# Design review: a minibinder for methionine–tRNA ligase

The target was methionine–tRNA ligase, the enzyme that attaches methionine to its transfer RNA; the sequence used may represent a single domain. The site spanned strands and loops, mixing hydrophobic side chains with basic and acidic ones. All structures and binding outcomes here were computed predictions, and none was measured experimentally.

Target sequence: MNRPTIRFDDFDKLELIIAEVLTAERVPGTDKLMQLRISTGADERTIVAGIAHKYTPEEMVGKKIVYLANLAPRKIRGIMSYGMLLAAVVDGDPVLLIPDKDVPAGAPVS

Starting binder, 64 residues: DRFVKLRGDSDKAEKVFDDLVDEIDFDYAFESDGEGEVTIYAKTEALAQRVAARAREKYGEFLQ

Here is the predicted structure of the unmutated complex.
């Protein structure tokens, strides 16, 4: 896989932080979509993520995730999603990226 | 390129996106300009072409 080389200022455009999942629920009528309410440490936001076939809403509550905060908002199944969580992709399935030690919501990721 | 652009009339882009977003997972992402252009991003060009072909097969009358 070859993507062009980027400079640091391209990476620096991404607002990557740790967020905490406050609530989670499956999106009705879908197999894979989960609606999450997250804390950024400064406010709360809603995201929609394709993780419901691998994760339950119950296990998501309280989880710290790697969050890209400044992705353009996207309406998904009638729900406005603000940003996205990051995951490793193994055979098309997500494995969430989490901090290996506890950190507060809002901690910057670099 | 690891993206493919599909174009239909403007009222179909959201329907195609919403219908496809649950069928695929983290191998793909979609973007719609709200005016009939859907961009499909994938990890490889081959994956992008596969999902584009599936979209045309299922929604071909709505995609140009």
């Amino acid at each position: 896989m070859n993507r062009p080389t980027i400079r640091f200022d391209d990476f620096d455009k991404l607002e990557l932080i740790i967020a905490e999942v406050l609530t989670a629920e499956r999106v009705p009528g879908t197999d894979k979509l989960m609606q999450l309410r997250i804390s950024t440490g400064a406010d709360e936001r809603t995201i929609v993520a394709g993780i419901a076939h691998k994760y339950t809403p119950e296990e998501m509550v309280g989880k710290k995730i790697v969050y890209l905060a400044n992705l353009a908002p996207r309406k998904i199944r009638g729900i406005m999603s603000y940003g996205m969580l990051l995951a490793a992709v193994v055979d098309g399935d997500p494995v969430l990226l989490i901090p290996d030690k506890d950190v507060p919501a809002g901690a910057p990721v670099s | 390129d690891r993206f493919v652009k599909l174009r239909g009339d403007s009222d179909k882009a959201e329907k195609v996106f919403d219908d496809l977003v649950d069928e695929i997972d983290f191998d793909y992402a979609f973007e719609s300009d709200g005016e009939g252009e859907v961009t499909i991003y994938a990890k490889t060009e081959a994956l992008a072409q596969r999902v584009a072909a599936r979209a045309r097969e299922k929604y071909g009358e709505f995609l140009q």

On the starting binder's first helix, Phe17 lay against target Arg74 and Ile76, Asp18 hydrogen-bonded with target Arg77, and Asp22 bonded to the backbone of target Asp31 and Lys32. In the following loop, binder Asp25 touched target Gly92, and binder Phe26 nestled among target Gly50, Ala87, Val89 and Pro94. Each variant changed the working design, meaning the best binder so far, and was compared with it.

## Aspartate 19 to tryptophan

With tryptophan at position 19, the binder came out far behind in the prediction. Its Asp19, on the first helix, had only grazed target Arg77, and the variant could not be placed reliably. So faint a contact explained little, although the bulky indole may have been hard to accommodate.

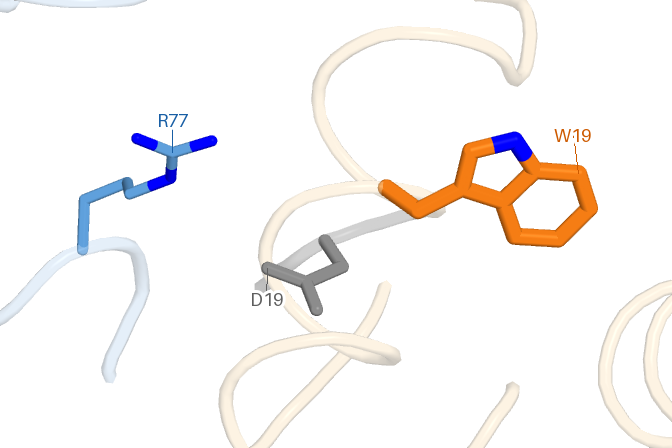
Aspartate 19 to tryptophan near target Arg77, with the old side chain gray, the new one orange and the target's residues blue. Each close-up shows one of several predicted models, with close polar atoms joined by dashes; the text goes by what most predictions agree on, which may be fewer bonds.

## Glutamate 14 to aspartate

Shortening residue 14 to aspartate was predicted to be harmful. Binder Glu14, also on the first helix, had just reached target Lys75; afterwards, the binder's position was uncertain. Since the charge was preserved, shorter reach or aspartate's weaker preference for helices may have mattered.

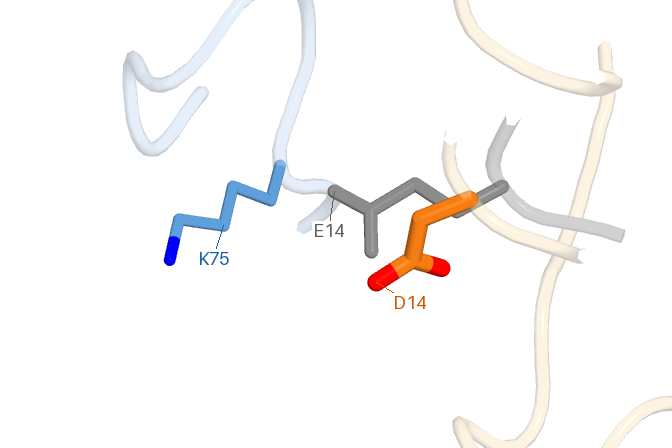
Glutamate 14 to aspartate beside target Lys75.

## Aspartate 19 to phenylalanine and alanine 29 to tyrosine

These two aromatic changes came out ahead, and both entered the working design. Binder Phe19 gave up aspartate's light touch on target Arg77 and found no lasting partner. On the binder's second strand, where Ala29 had made no consistent contact, Tyr29 rested against target Leu71, Arg74 and Met84 and hydrogen-bonded to that arginine. Binder Glu23 also came near the similarly charged target Asp31. A ring with a polar tip plausibly suited this mixed patch, but the two changes' contributions were not separated.

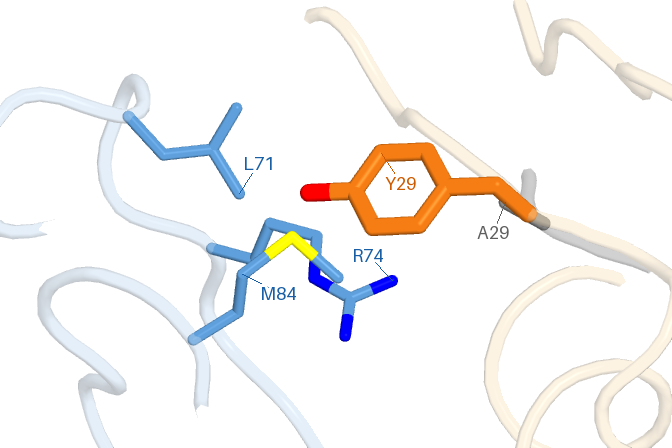
Alanine 29 to tyrosine among target Leu71, Arg74 and Met84.

## Phenylalanine 17 to tyrosine

Tyrosine at position 17 made the binder much less likely to bind, by the model. Binder Phe17 had leaned on target Ile76, whereas the variant found no dependable arrangement. The added hydroxyl may have been costly to bury against a hydrophobic side chain.

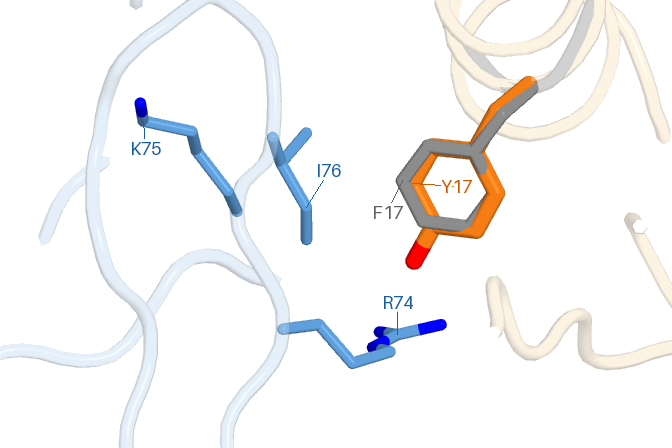
Phenylalanine 17 to tyrosine, overlaid on the earlier design's pose, with target Arg74, Lys75 and Ile76.

## Aspartate 25 to serine and tyrosine 29 to glutamate

This pair was far inferior by the score. Binder Asp25 had touched target Gly92, and binder Tyr29 had covered target Leu71, Arg74 and Met84; their replacements' contacts could not be trusted. Glutamate might pair with arginine but would probably cover leucine and methionine poorly. Either change could have caused the decline.

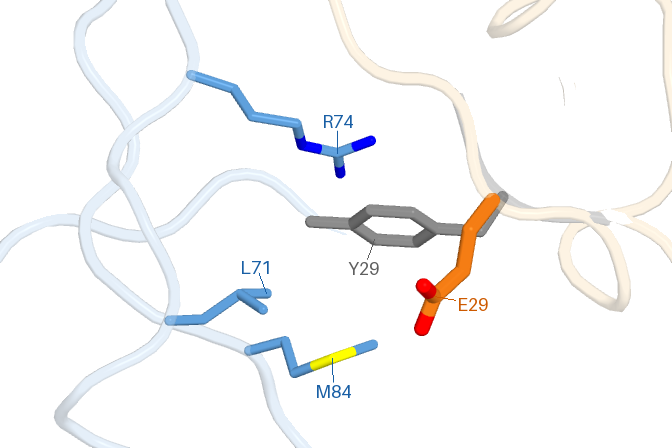
Tyrosine 29 to glutamate, superimposed on the earlier design's pose, with target Leu71, Arg74 and Met84.

## Tyrosine 29 to arginine

Arginine at position 29 was expected to reduce affinity sharply. The model no longer settled on a complex, and this time the loss belonged to one position. Replacing the ring that had covered target Leu71 and Met84 probably sacrificed packing while bringing positive charge toward target Arg74.

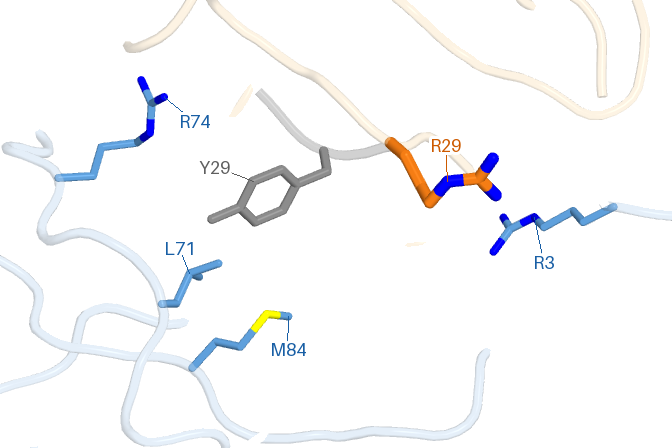
Tyrosine 29 to arginine with target Arg3, Leu71, Arg74 and Met84.

## Aspartate 18 to glutamate

Lengthening residue 18 to glutamate left the variant behind in the prediction. Binder Glu18 still lay against target Arg77 but lacked aspartate's hydrogen bond to that residue's backbone. With charge unchanged, the likely issue was geometry: an extra methylene can carry a carboxylate past its partner.

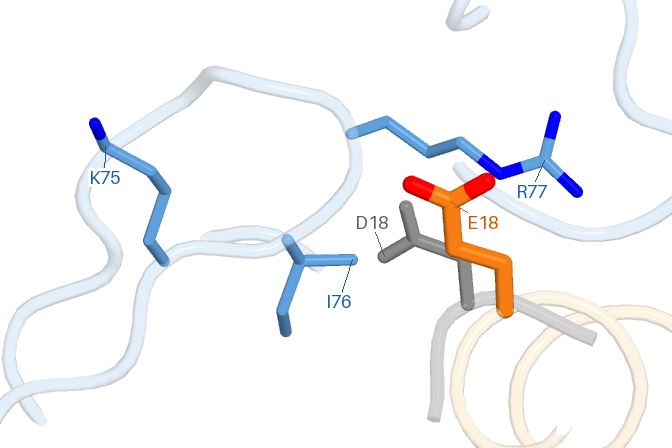
Aspartate 18 to glutamate beside target Lys75, Ile76 and Arg77.

## Tyrosine 29 to aspartate

The model judged the aspartate 29 variant much less likely to bind. Tyrosine's contacts with target Leu71, Arg74 and Met84 gave way to an uncertain placement. Both charges had now fared badly here, suggesting that the patch favored a broad, uncharged ring over a simple counter-charge for its arginine.

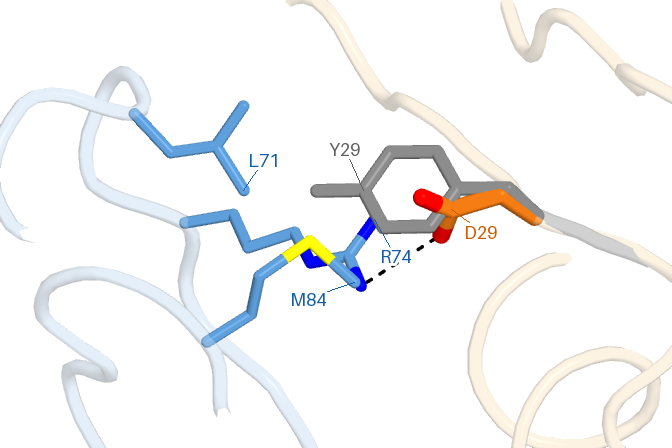
Tyrosine 29 to aspartate facing target Leu71, Arg74 and Met84.

## Serine 10 to glutamate and tyrosine 29 to alanine

Together, these changes were predicted to be very harmful, and no convincing complex emerged. Binder Ser10, on the first helix, had made no regular target contact, while alanine removed the ring covering target Leu71, Arg74 and Met84. That loss was the more obvious suspect, but the starting binder had docked with Ala29, so its new Glu10 may also have contributed.

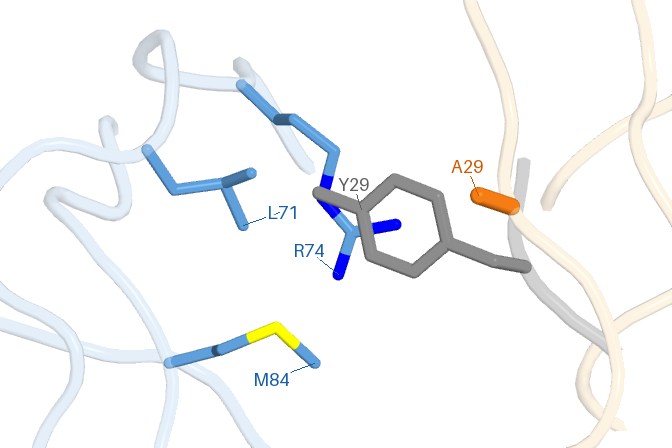
Tyrosine 29 to alanine, laid over the earlier design's pose, with target Leu71, Arg74 and Met84.

## Phenylalanine 17 to glutamate

A large drop in predicted affinity followed the change to glutamate at position 17. The ring that had met target Ile76 was gone, and the binder's location became doubtful. Taken with the tyrosine result, this suggested that the position needed a nonpolar side chain.

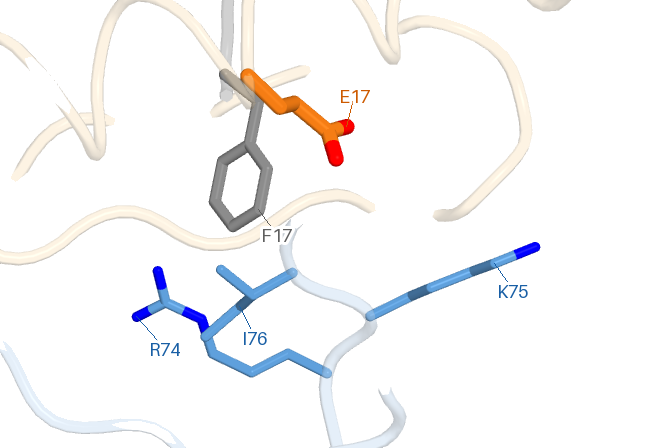
Phenylalanine 17 to glutamate near target Arg74, Lys75 and Ile76.

## Aspartate 27 to histidine and phenylalanine 30 to tyrosine

The double variant came out far behind in the prediction, without a reliable binding mode. Binder Asp27, in the loop, had brushed target Val89 and Gly92, and binder Phe30, on the second strand, had hydrogen-bonded through its backbone to target Arg74. Tyrosine could in principle keep that bond, so the contacts identified no clear cause.

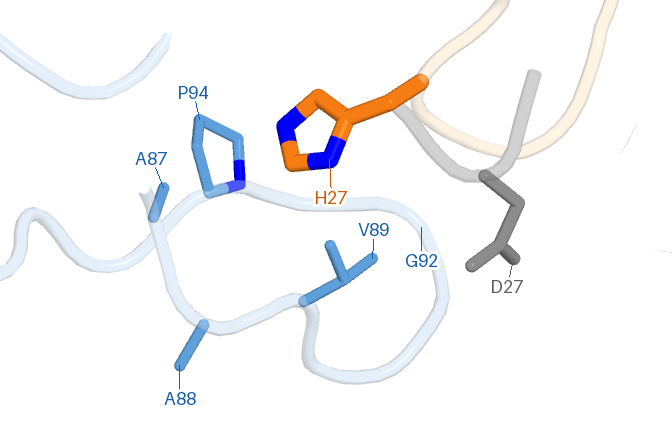
Aspartate 27 to histidine, overlaid on the earlier design's pose, near target Ala87, Val89, Gly92 and Pro94.

## Isoleucine 24 to lysine and phenylalanine 30 to arginine

Introducing these two basic residues gave a far inferior variant by the score. Binder Ile24, in the loop, had lightly touched target Lys32, and binder Phe30 had supplied the backbone bond to target Arg74. The new contacts were unresolved. Repulsion from those basic target residues was one possible explanation, and lost hydrophobic packing within the binder was another.

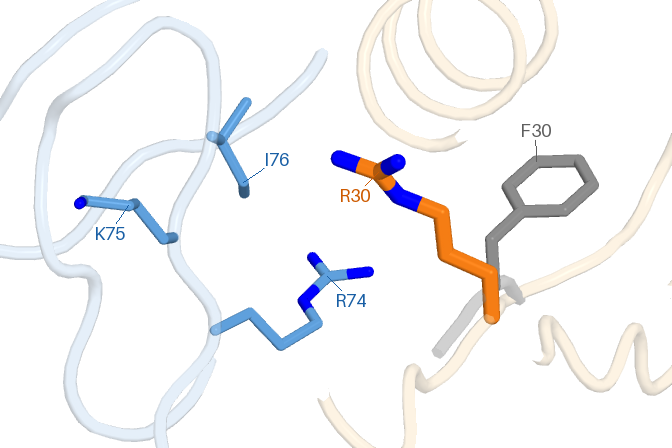
Phenylalanine 30 to arginine, superimposed on the earlier design's pose, with target Arg74, Lys75 and Ile76.

## Glutamate 23 to arginine and valine 38 to isoleucine

This combination was superior by the score and became the working design. Binder Glu23 had held a negative charge near target Asp31. Arg23 removed that mismatch at the end of the first helix, and its backbone hydrogen-bonded to target Lys32; binder Asp22 also gained contact with target Leu33. Residue 38, on the binder's third strand, had no persistent target contact in either form. Charge relief was a plausible reason, though isoleucine may have helped internally.

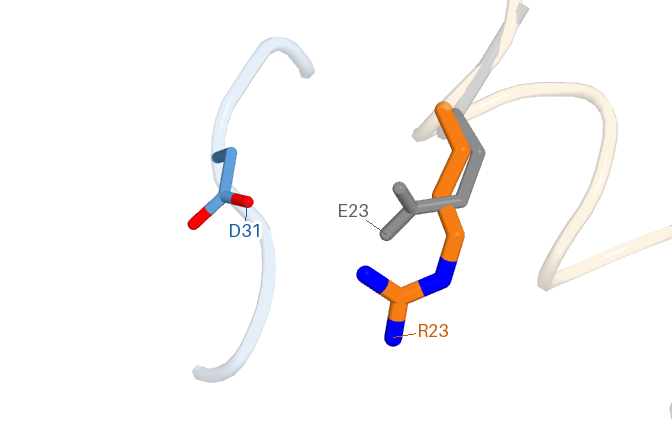
Glutamate 23 to arginine beside target Asp31.

## Alanine 55 to valine

Valine at position 55 was predicted to be strongly harmful. Ala55, on the binder's second helix, had no sustained contact with the target, yet the variant could not be docked with confidence. The interface offered no explanation; a branched side chain may have disturbed the helix or its packing.

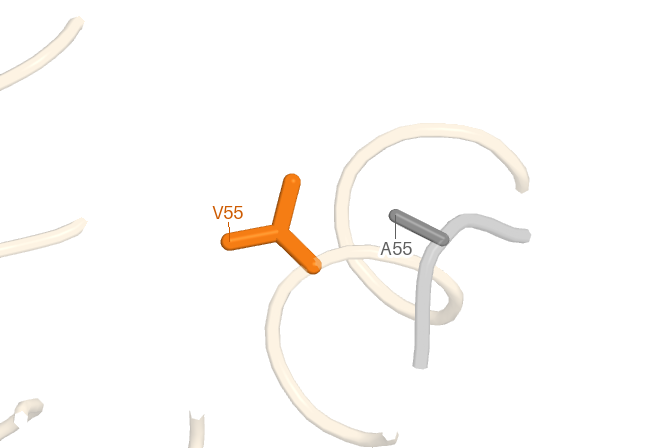
Alanine 55 to valine, with no target residue close enough to draw.

## Aspartate 27 to glycine

Glycine at position 27 was expected to enhance affinity and was carried forward. Binder Asp27 had skimmed target Val89 and Gly92, while Gly27 skimmed only the valine. The gains lay elsewhere: binder Arg23 met target Asp31 in a salt bridge, and binder Phe26 reached target Asp93. Binder Arg2 also lost its contact with the like-charged target Arg3. Glycine's backbone freedom may have let the loop and its neighbors settle more favorably.

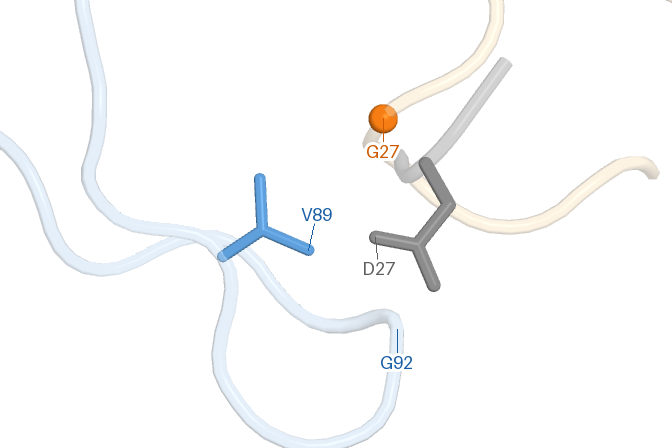
Aspartate 27 to glycine near target Val89 and Gly92.

## Aspartate 18 to methionine

With methionine at position 18, the variant fell far behind in the prediction. Binder Met18 touched target Ile76 as well as Arg77 but lost the hydrogen bond to the arginine's backbone. Along the helix, binder Val21, Asp22 and Arg23 lost packing against target Ile76, Leu33 and Asp31, respectively, and binder Arg2 again approached target Arg3. As with glutamate, the result suggested that aspartate's short, precise bond mattered more than added bulk.

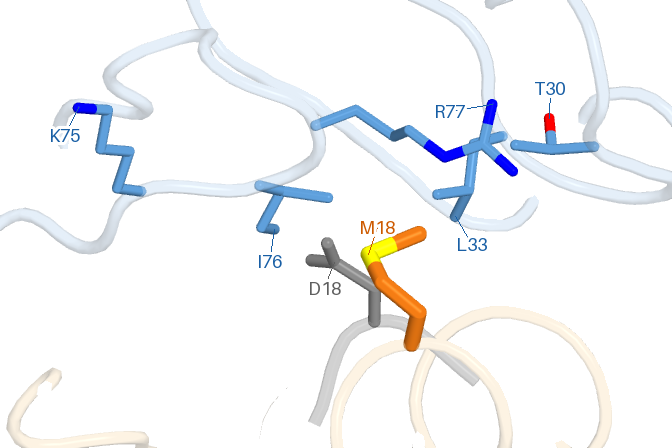
Aspartate 18 to methionine with target Thr30, Leu33, Lys75, Ile76 and Arg77.

## Arginine 2 to glutamine and arginine 23 to phenylalanine

Replacing both arginines made binding much less likely, by the model. Binder Gln2 grazed target Arg3, where Arg2 had made no stable contact. Binder Phe23 only brushed target Asp31 and Lys32, giving up the salt bridge and backbone hydrogen bond. Binder Val21 and Asp22 also lost their packing with target Leu33, and binder Tyr29 its hydrogen bond to target Arg74. The losses pointed toward position 23, although that change was not tested alone.

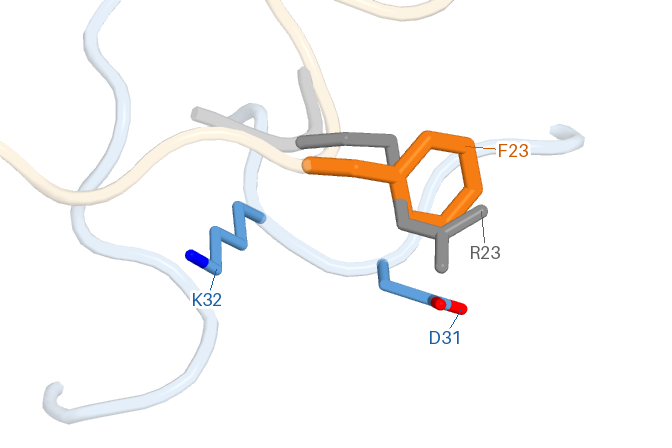
Arginine 23 to phenylalanine beside target Asp31 and Lys32.

## The resulting design and what the predictions favored

The best design was the one produced by changing aspartate 27 to glycine. It also carried aspartate 19 to phenylalanine, glutamate 23 to arginine, alanine 29 to tyrosine and valine 38 to isoleucine. It came out far ahead of the start, with a confidently predicted interface.

Final sequence: DRFVKLRGDSDKAEKVFDFLVDRIDFGYYFESDGEGEITIYAKTEALAQRVAARAREKYGEFLQ

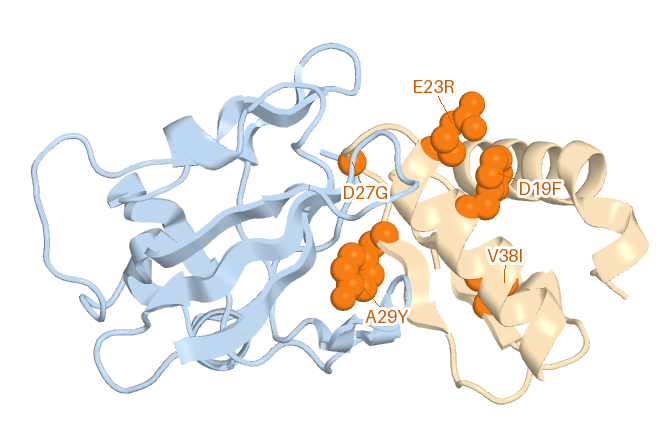
The final complex, with the target pale blue, the binder pale orange and side chains differing from the start shown as orange spheres.

The predictions favored hydrophobic packing at three patches. Binder Phe17 and Val21 covered target Ile76, with the valine also reaching target Leu33. Binder Phe26 sat among target Gly50, Ala87, Val89, Asp93 and Pro94, and formed a backbone-to-backbone hydrogen bond with target Gly92. Binder Tyr29 offered a ring to target Leu71 and Met84 and a hydrogen bond to target Arg74.

Around these, the model preferred well-matched polar groups: short aspartates at binder positions 18 and 22 to bond with the target's loop backbones, arginine at 23 opposite target Asp31, and aspartate at 25 opposite target Lys32. Glycine suited binder position 27, and binder Phe30 contributed through its backbone. Binder Val21, Asp22 and Phe26 were never varied, and positions 23, 25 and 30 changed only in pairs, so those preferences were less certain.

The predictions argued against added polarity at binder position 17, longer side chains at 18, tryptophan at 19 and either charge at 29. Even modest helix changes, glutamate 14 to aspartate and alanine 55 to valine, were disfavored despite little or no target contact at those positions.